# A nanobody against the EthD family reductase from Gordonia

Target, the Gordonia EthD family reductase: MEPWAWITYENQEYSMYRVNVLYGPPDDREQFISYYENTHLPLAKAIPGSRNHAFAFNVSSLGEESPFFAVFSADFESFDKFEEGMASAEGKMAAADIANFASGGATIIHYQVMSVGLE

Starting nanobody, numbered sequentially along the chain: QVQLVESGGGLVQAGDSLTLSCAASGRILRLFWVGWFRQHPGKEREFVASITGRGGKTYYADSVKGRFTISRDDVKNMVYLQMNSLKPEDTAVYYCAALVEEEVGGGNALRLYWGQGTQVTVSS

This is the structural model for those sequences.
């Protein structure tokens, strides 16, 4: 019955659960970038259930100095999938690896994404 | 603020058993997992064992499977690592680590906490 499938698709909102890692300014920015791209990012991308991986360096803010140097973003289907991902072998290794390069610290925030219904 | 304090390290002989303890204090909104890492001289920290907050699921590194057992006591807020059949290659500083959610300012943040470490030395 094709009409029910079409109706189900129309009435469902896409639901994403987002994680960001906010990195403070490190002692050595060139070392941070090299390690992050070559070692850490492959670990972070391997976390089961994670998708839409993105990152940036040299983060700007309004004012003269940003409290953050870098940001990472990824999405999960749900909070439960995020929790499973973080508890996986890959998730534990990625979290523990932060200490190897993030001398300025890392803050991990996570939240349910809410759509405003834009077309 | 969460604090983790390890105890139970020491010098033992190959084949001996040893129990490490990790005492957690502070307010935890959500525990994702708690567990143990170790650091051999001159090397990076490596995963040893963990137990999840929800469901109590356990995970072990291949090098310790069958010899080490992780458990927890939620009444005492303690996590234990029972280490049996110890080998000289188990010599390392053992760190308790926990991935937790805590209240920070007007919101919540997920943070990884580390203990100070406890030395385990296994003589041949």
């Amino acid at each position: 019955m094709e009409p029910w499938a079409w109706i189900t698709y129309e009435n469902q909102e896409y639901s994403m659960y987002r994680v960001n890692v906010l990195y403070g300014p490190p002692d050595d920015r060139e070392q941070f970038i090299s390690y992050y791209e070559n070692t850490h990012l492959p670990l972070a991308k391997a976390i089961p259930g994670s998708r839409n991986h993105a990152f940036a360096f040299n983060v700007s803010s309004l004012g003269e100095e940003s409290p953050f140097f870098a940001v990472f973003s990824a999405d999960f289907e749900s909070f439960d999938k995020f929790e499973e991902g973080m508890a996986s072998a890959e998730g534990k290794m990625a979290a523990a690896d932060i200490a190897n390069f993030a001398s300025g610290g890392a803050t991990i925030i996570h939240y349910q994404v809410m759509s405003v219904g834009l077309e | 603020q969460v604090q983790l304090v390890e105890s139970g390290g020491g010098l033992v002989q190959a084949g001996d058993s040893l129990t490490l303890s990790c005492a957690a204090s502070g307010r935890i909104l959500r525990l994702f997992w708690v567990g143990w890492f170790r650091q051999h001289p001159g090397k990076e920290r490596e995963f040893v064992a963990s137990i999840t907050g929800r469901g109590g699921k356990t995970y072990y590194a291949d090098s310790v499977k069958g010899r080490f057992t992780i458990s927890r006591d939620d009444v005492k807020n303690m996590v234990y690592l029972q280490m049996n059949s110890l080998k000289p290659e188990d010599t390392a500083v053992y760190y308790c680590a926990a991935l937790v959610e805590e209240e920070v300012g007007g919101g919540n943040a997920l943070r990884l906490y580390w203990g100070q470490g406890t030395q385990v030395t296994v003589s041949s």

All structures and binding outcomes described here come from computation, not from measurement.

## CDR3 and CDR2

The first mutant combines Y59H, L110D and L112Y, and it ranks far worse than the starting design. In that design the nanobody's L110 lies against target F82, I108 and H110 and makes a main-chain hydrogen bond with I108. Its L112 rests on target A95, while its Y59 only grazes target A87 and K92. The mutant cannot be placed reliably on the target. Putting a charged aspartate in a largely nonpolar site is a plausible cause, but the three replacements cannot be separated.

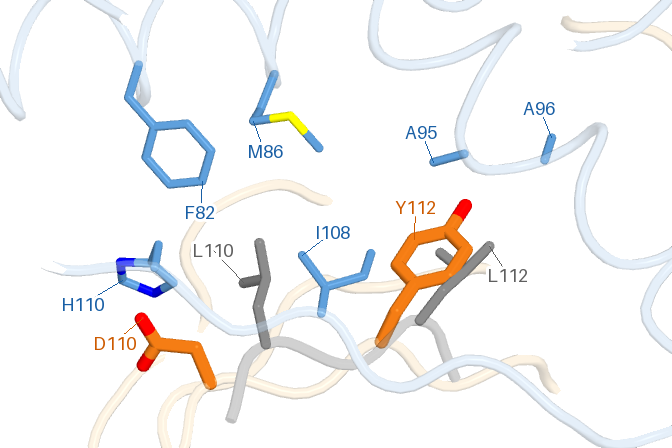
L110D and L112Y, overlaid on the starting pose near target F82, A95, I108 and H110, with old side chains in gray, new ones in orange and target residues in blue. Only one of the repeated predictions is pictured each time, with dashes for its possible hydrogen bonds; the text counts only contacts that most of the models share.

A109V in CDR3 is predicted to destabilize the complex severely. The alanine just brushes T107 and I108 on a target strand, and with valine there is no dependable pose. So light a contact does little to explain so large a loss.

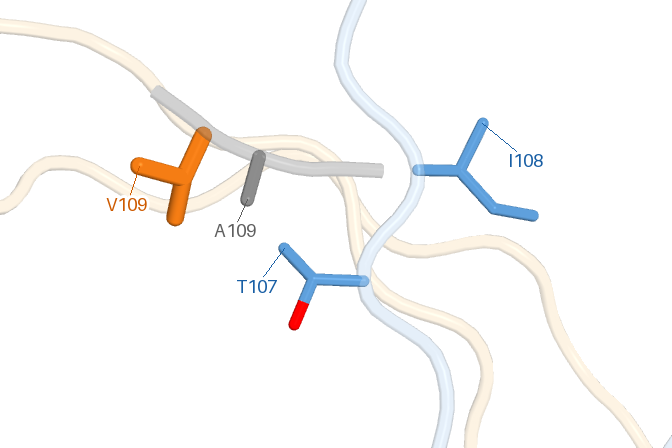
A109V, overlaid on the starting pose beside target T107 and I108.

R54S in CDR2 is computed to be unfavorable. The arginine forms salt bridges with target D80 and E83, which a short, neutral serine cannot reproduce, and the mutant's position on the target becomes uncertain. In this background the charge pairing appears to help.

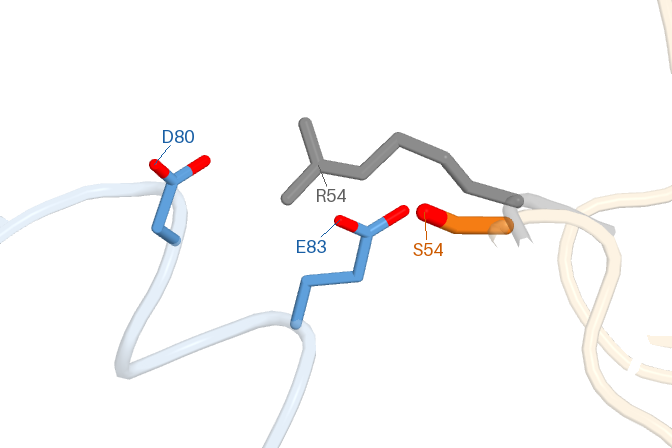
R54S, overlaid on the starting pose next to target D80 and E83.

The next mutant carries R54S, E101D and A109V together, and it is predicted to stabilize the complex. The nanobody's S54 barely reaches target E83, its D101 keeps the hydrogen bond that glutamate made to target H110, and its V109 now sits against target T107. Elsewhere, nanobody F32 and L110 gain contact with target M86, and nanobody N108 meets target H110.

Two of these replacements rank worse on their own, so their effects evidently depend on context. Perhaps the shorter aspartate lets CDR3 settle in a way that accommodates valine, but E101D is never tested alone, and the gain belongs to the combination. This triple mutant becomes the parent sequence, the design on which further replacements are made.

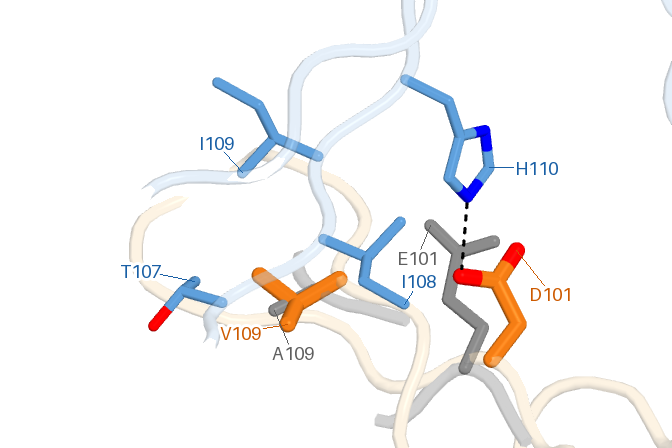
E101D and A109V alongside target T107, I108, I109 and H110.

With E102I, also in CDR3, the nanobody is predicted to bind more tightly. Neither the glutamate nor the isoleucine makes a lasting contact with the target, and nanobody N108 and L110 actually lose their packing against target H110. The contacts do not account for the gain, although removing a charge and adding a branched side chain could alter the loop's preferred shape. E102I joins the parent sequence.

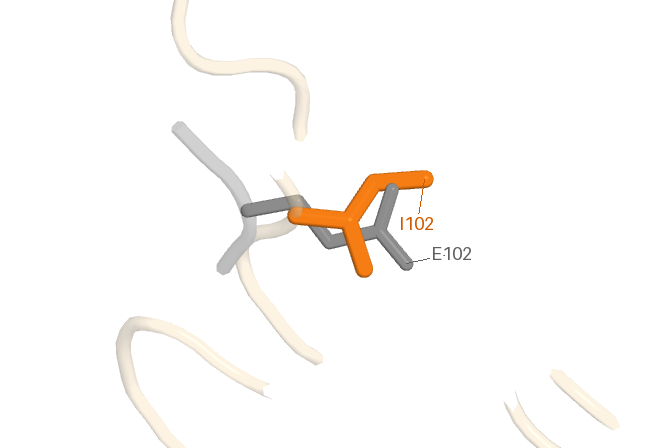
E102I, with no target residue close enough to be drawn.

## CDR1 and the target's helical face

W33Q ranks far worse than the parent sequence. The nanobody's tryptophan donates a hydrogen bond to the backbone of target M86 and lays its rings against target A87 and K92. Glutamine can also donate a hydrogen bond, but it lacks the broad, rigid surface, and no reliable pose emerges. Polarity alone seems insufficient here.

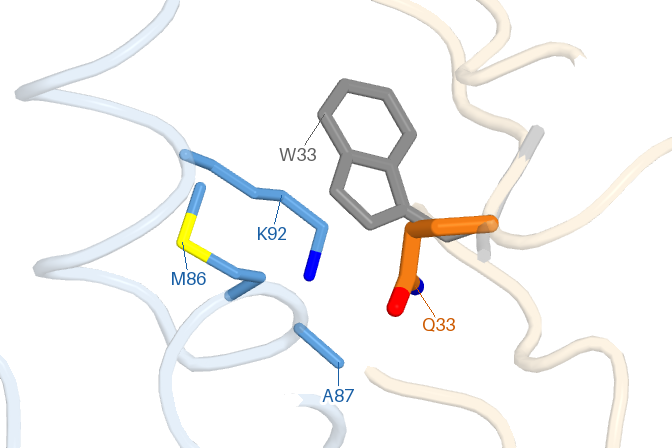
W33Q, overlaid on the parent pose near target M86, A87 and K92.

W33L is computed to be strongly unfavorable as well, again leaving the binding mode unresolved. Leucine keeps the nonpolar character, but it is smaller and has no side-chain donor for the target's M86 backbone. Taken with the glutamine result, this suggests that the site needs the size of the indole, its combination of packing and hydrogen bonding, or both.

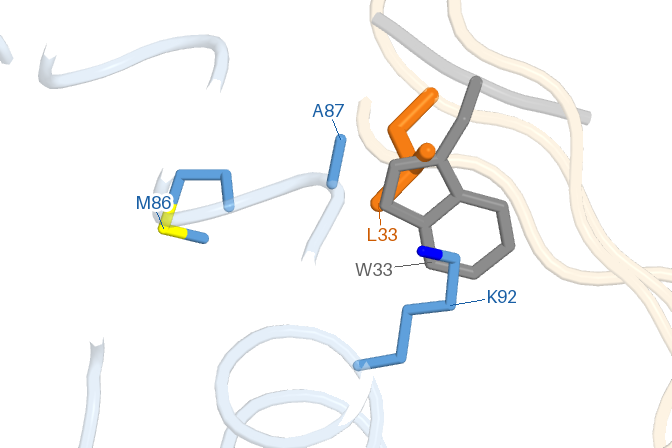
W33L beside target M86, A87 and K92.

A mutant with F32I, Y59F and V109L is predicted to bind much more weakly. In the parent sequence, nanobody F32 nestles among target F79, F82, E83 and M86, nanobody Y59 has come to lean on target A87, and nanobody V109 meets target T107. All three replacements are hydrophobic, yet the mutant has no convincing pose. Isoleucine may fill the aromatic site less well than a flat ring does, though either of the other replacements could contribute.

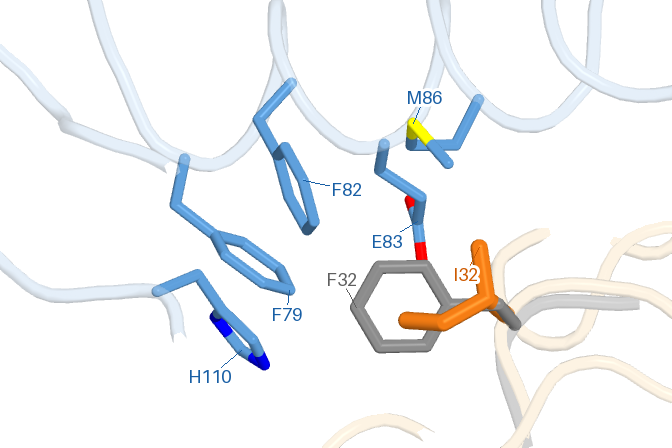
F32I among target F79, F82, E83, M86 and H110.

V34I ranks better than the parent sequence. Neither side chain at this CDR1 position touches the target consistently, so the contacts offer no explanation. The residue usually points into a nanobody's core, where an extra methylene might firm up the support for the neighboring F32 and W33. The replacement is carried forward.

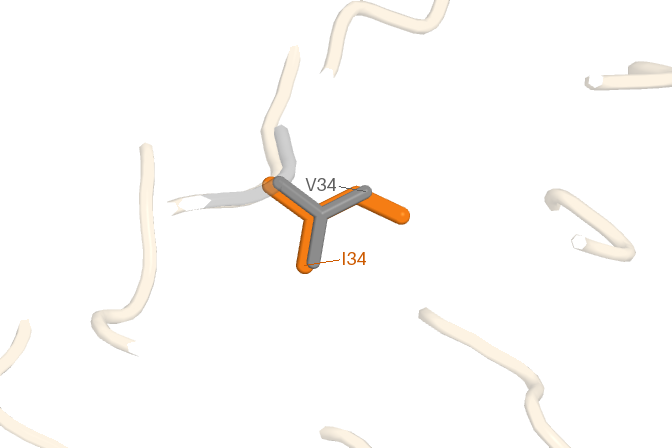
V34I, which has no target residue near enough to show.

L31F, in the same loop, is predicted to destabilize the complex. The leucine makes only glancing contact with target E83, and the phenylalanine does no more. The larger ring therefore adds no useful interface, and the reason for the loss is not apparent from the contacts.

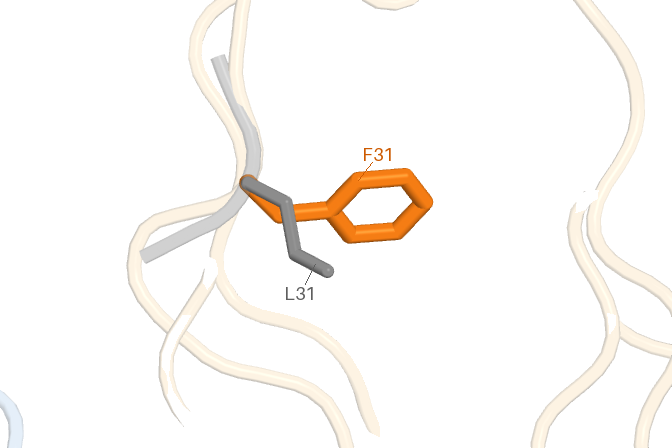
L31F, shown without target residues because none lies close enough.

## Around target K92 and M86

S50N in CDR2 is computed to be highly unfavorable. The serine both touches target K92 and hydrogen bonds to it. Asparagine keeps the touch but loses the hydrogen bond, and nanobody Y59 loses its contact with target A87. An amide can accept a hydrogen bond from lysine in principle, so the likely problem is geometry: the small hydroxyl seems to fit where a longer polar group does not.

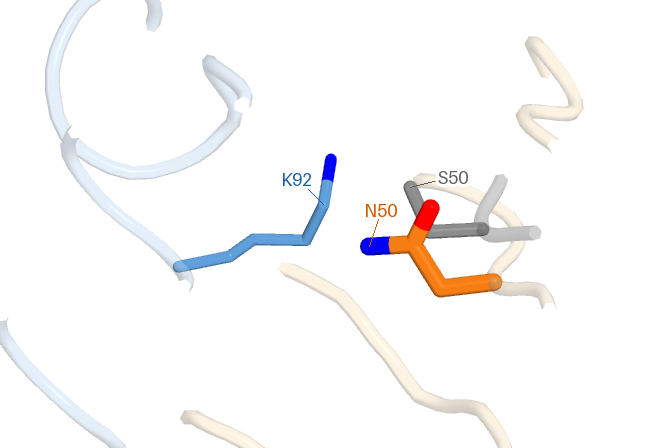
S50N next to target K92.

With W33N, the nanobody ranks far worse. Asparagine is much too small to reproduce the tryptophan's spread across target M86, A87 and K92, and the mutant has no trustworthy pose. This agrees with the inference from glutamine and leucine that a smaller side chain, polar or nonpolar, cannot do the indole's job.

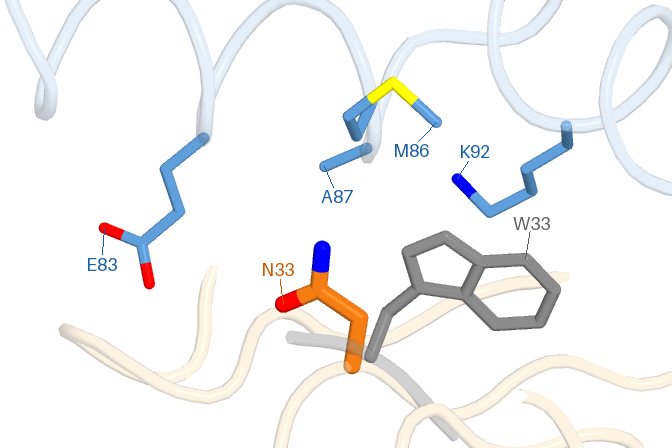
W33N, overlaid on the parent pose near target E83, M86, A87 and K92.

## The aromatic patch and the adjoining strand

Combining F32Y, Y59I and D101A is predicted to destabilize the complex greatly. Tyrosine adds a hydroxyl to the ring that sits among target F79, F82, E83 and M86. Isoleucine removes the ring resting on target A87, and alanine cannot make the aspartate's hydrogen bond to target H110. The resulting pose is too uncertain to interpret, and any of the three replacements could be responsible.

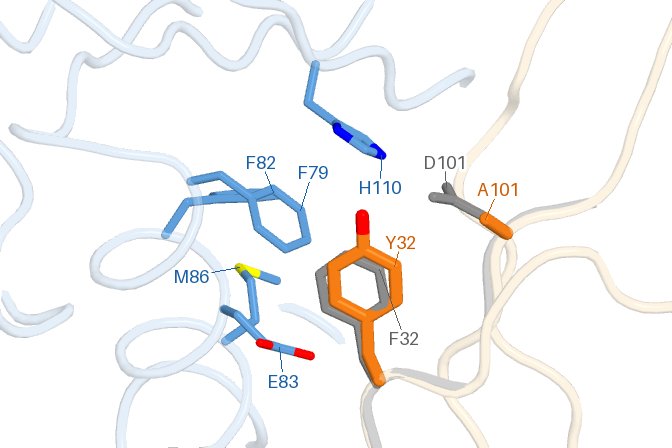
F32Y and D101A, overlaid on the parent pose near target F79, F82, E83, M86 and H110.

L110Y in CDR3 is predicted to bind far more weakly. In the current parent sequence the leucine fits against target F82, I108 and, once more, H110, while its main chain pairs with that of target I108. With tyrosine, no well-defined pose is found. A longer, rigid ring with a polar tip may crowd this site and disturb the backbone pairing. Alongside the earlier mutant containing L110D, this points to a preference for a medium-sized aliphatic side chain, though only the tyrosine is tested alone.

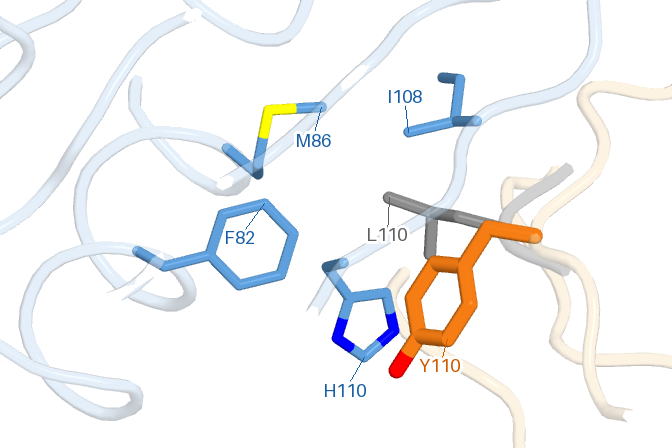
L110Y near target F82, M86, I108 and H110.

L99S ranks worse than the parent sequence. The nanobody's leucine lies against target M86, whereas serine makes no persistent contact, and nanobody L110 also loses its hold on target F82. L99 probably does two jobs, covering the methionine and helping to keep the nearby hydrophobic side chains in place.

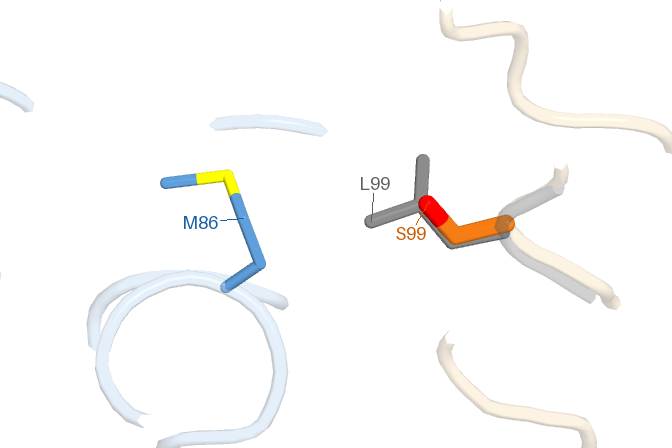
L99S beside target M86.

## The overall best design

The best design carries V34I, R54S, E101D, E102I and A109V. It ranks far better than the starting nanobody, and its interface is predicted with confidence.

Its sequence: QVQLVESGGGLVQAGDSLTLSCAASGRILRLFWIGWFRQHPGKEREFVASITGSGGKTYYADSVKGRFTISRDDVKNMVYLQMNSLKPEDTAVYYCAALVDIEVGGGNVLRLYWGQGTQVTVSS

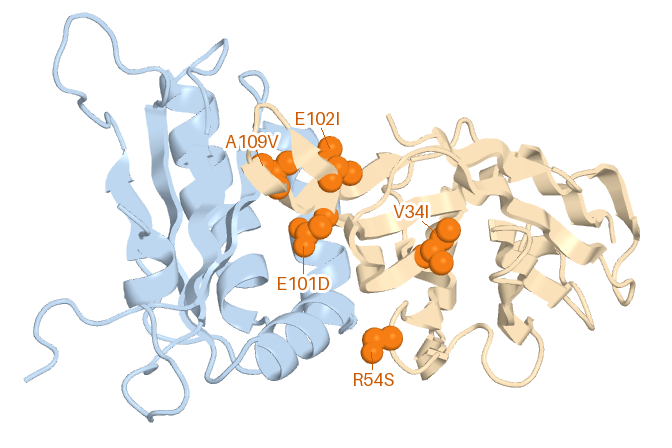
The whole final complex, with the target in pale blue, the nanobody in pale orange and the side chains that differ from the start as orange spheres.

## What this target wants from a binder

The predictions favor a largely hydrophobic surface over the target's helices, with a few precisely placed hydrogen bonds. The clearest preferences in the nanobody are tryptophan at 33, spanning target M86, A87 and K92; serine at 50, bonding to target K92; leucine at 99, covering target M86; and leucine at 110, lying between target F82 and the strand while pairing with the backbone of target I108.

The best design also keeps F32 in the patch around target F79 and F82, Y59 on target A87, and L112 on target A95 and A96, although these nanobody positions are changed only in combinations. Nanobody R30 against target F79, and framework residues F37, F47 and W114 around target K92 and A96, complete the footprint but remain untested.

Along the strand, the predictions favor nanobody D101 bonding to target H110 and nanobody V109 against target T107, as a package with S54. In that setting the salt bridges to target D80 and E83 are dispensable. Isoleucines at nanobody positions 34 and 102 are favored without steady target contact.

The changes to avoid in the nanobody are smaller side chains at 33, an amide at 50, a small polar residue at 99, and aromatic bulk at 31 or 110. A charge at 110 is also suspect, and R54S or A109V is computed to be unfavorable when introduced alone.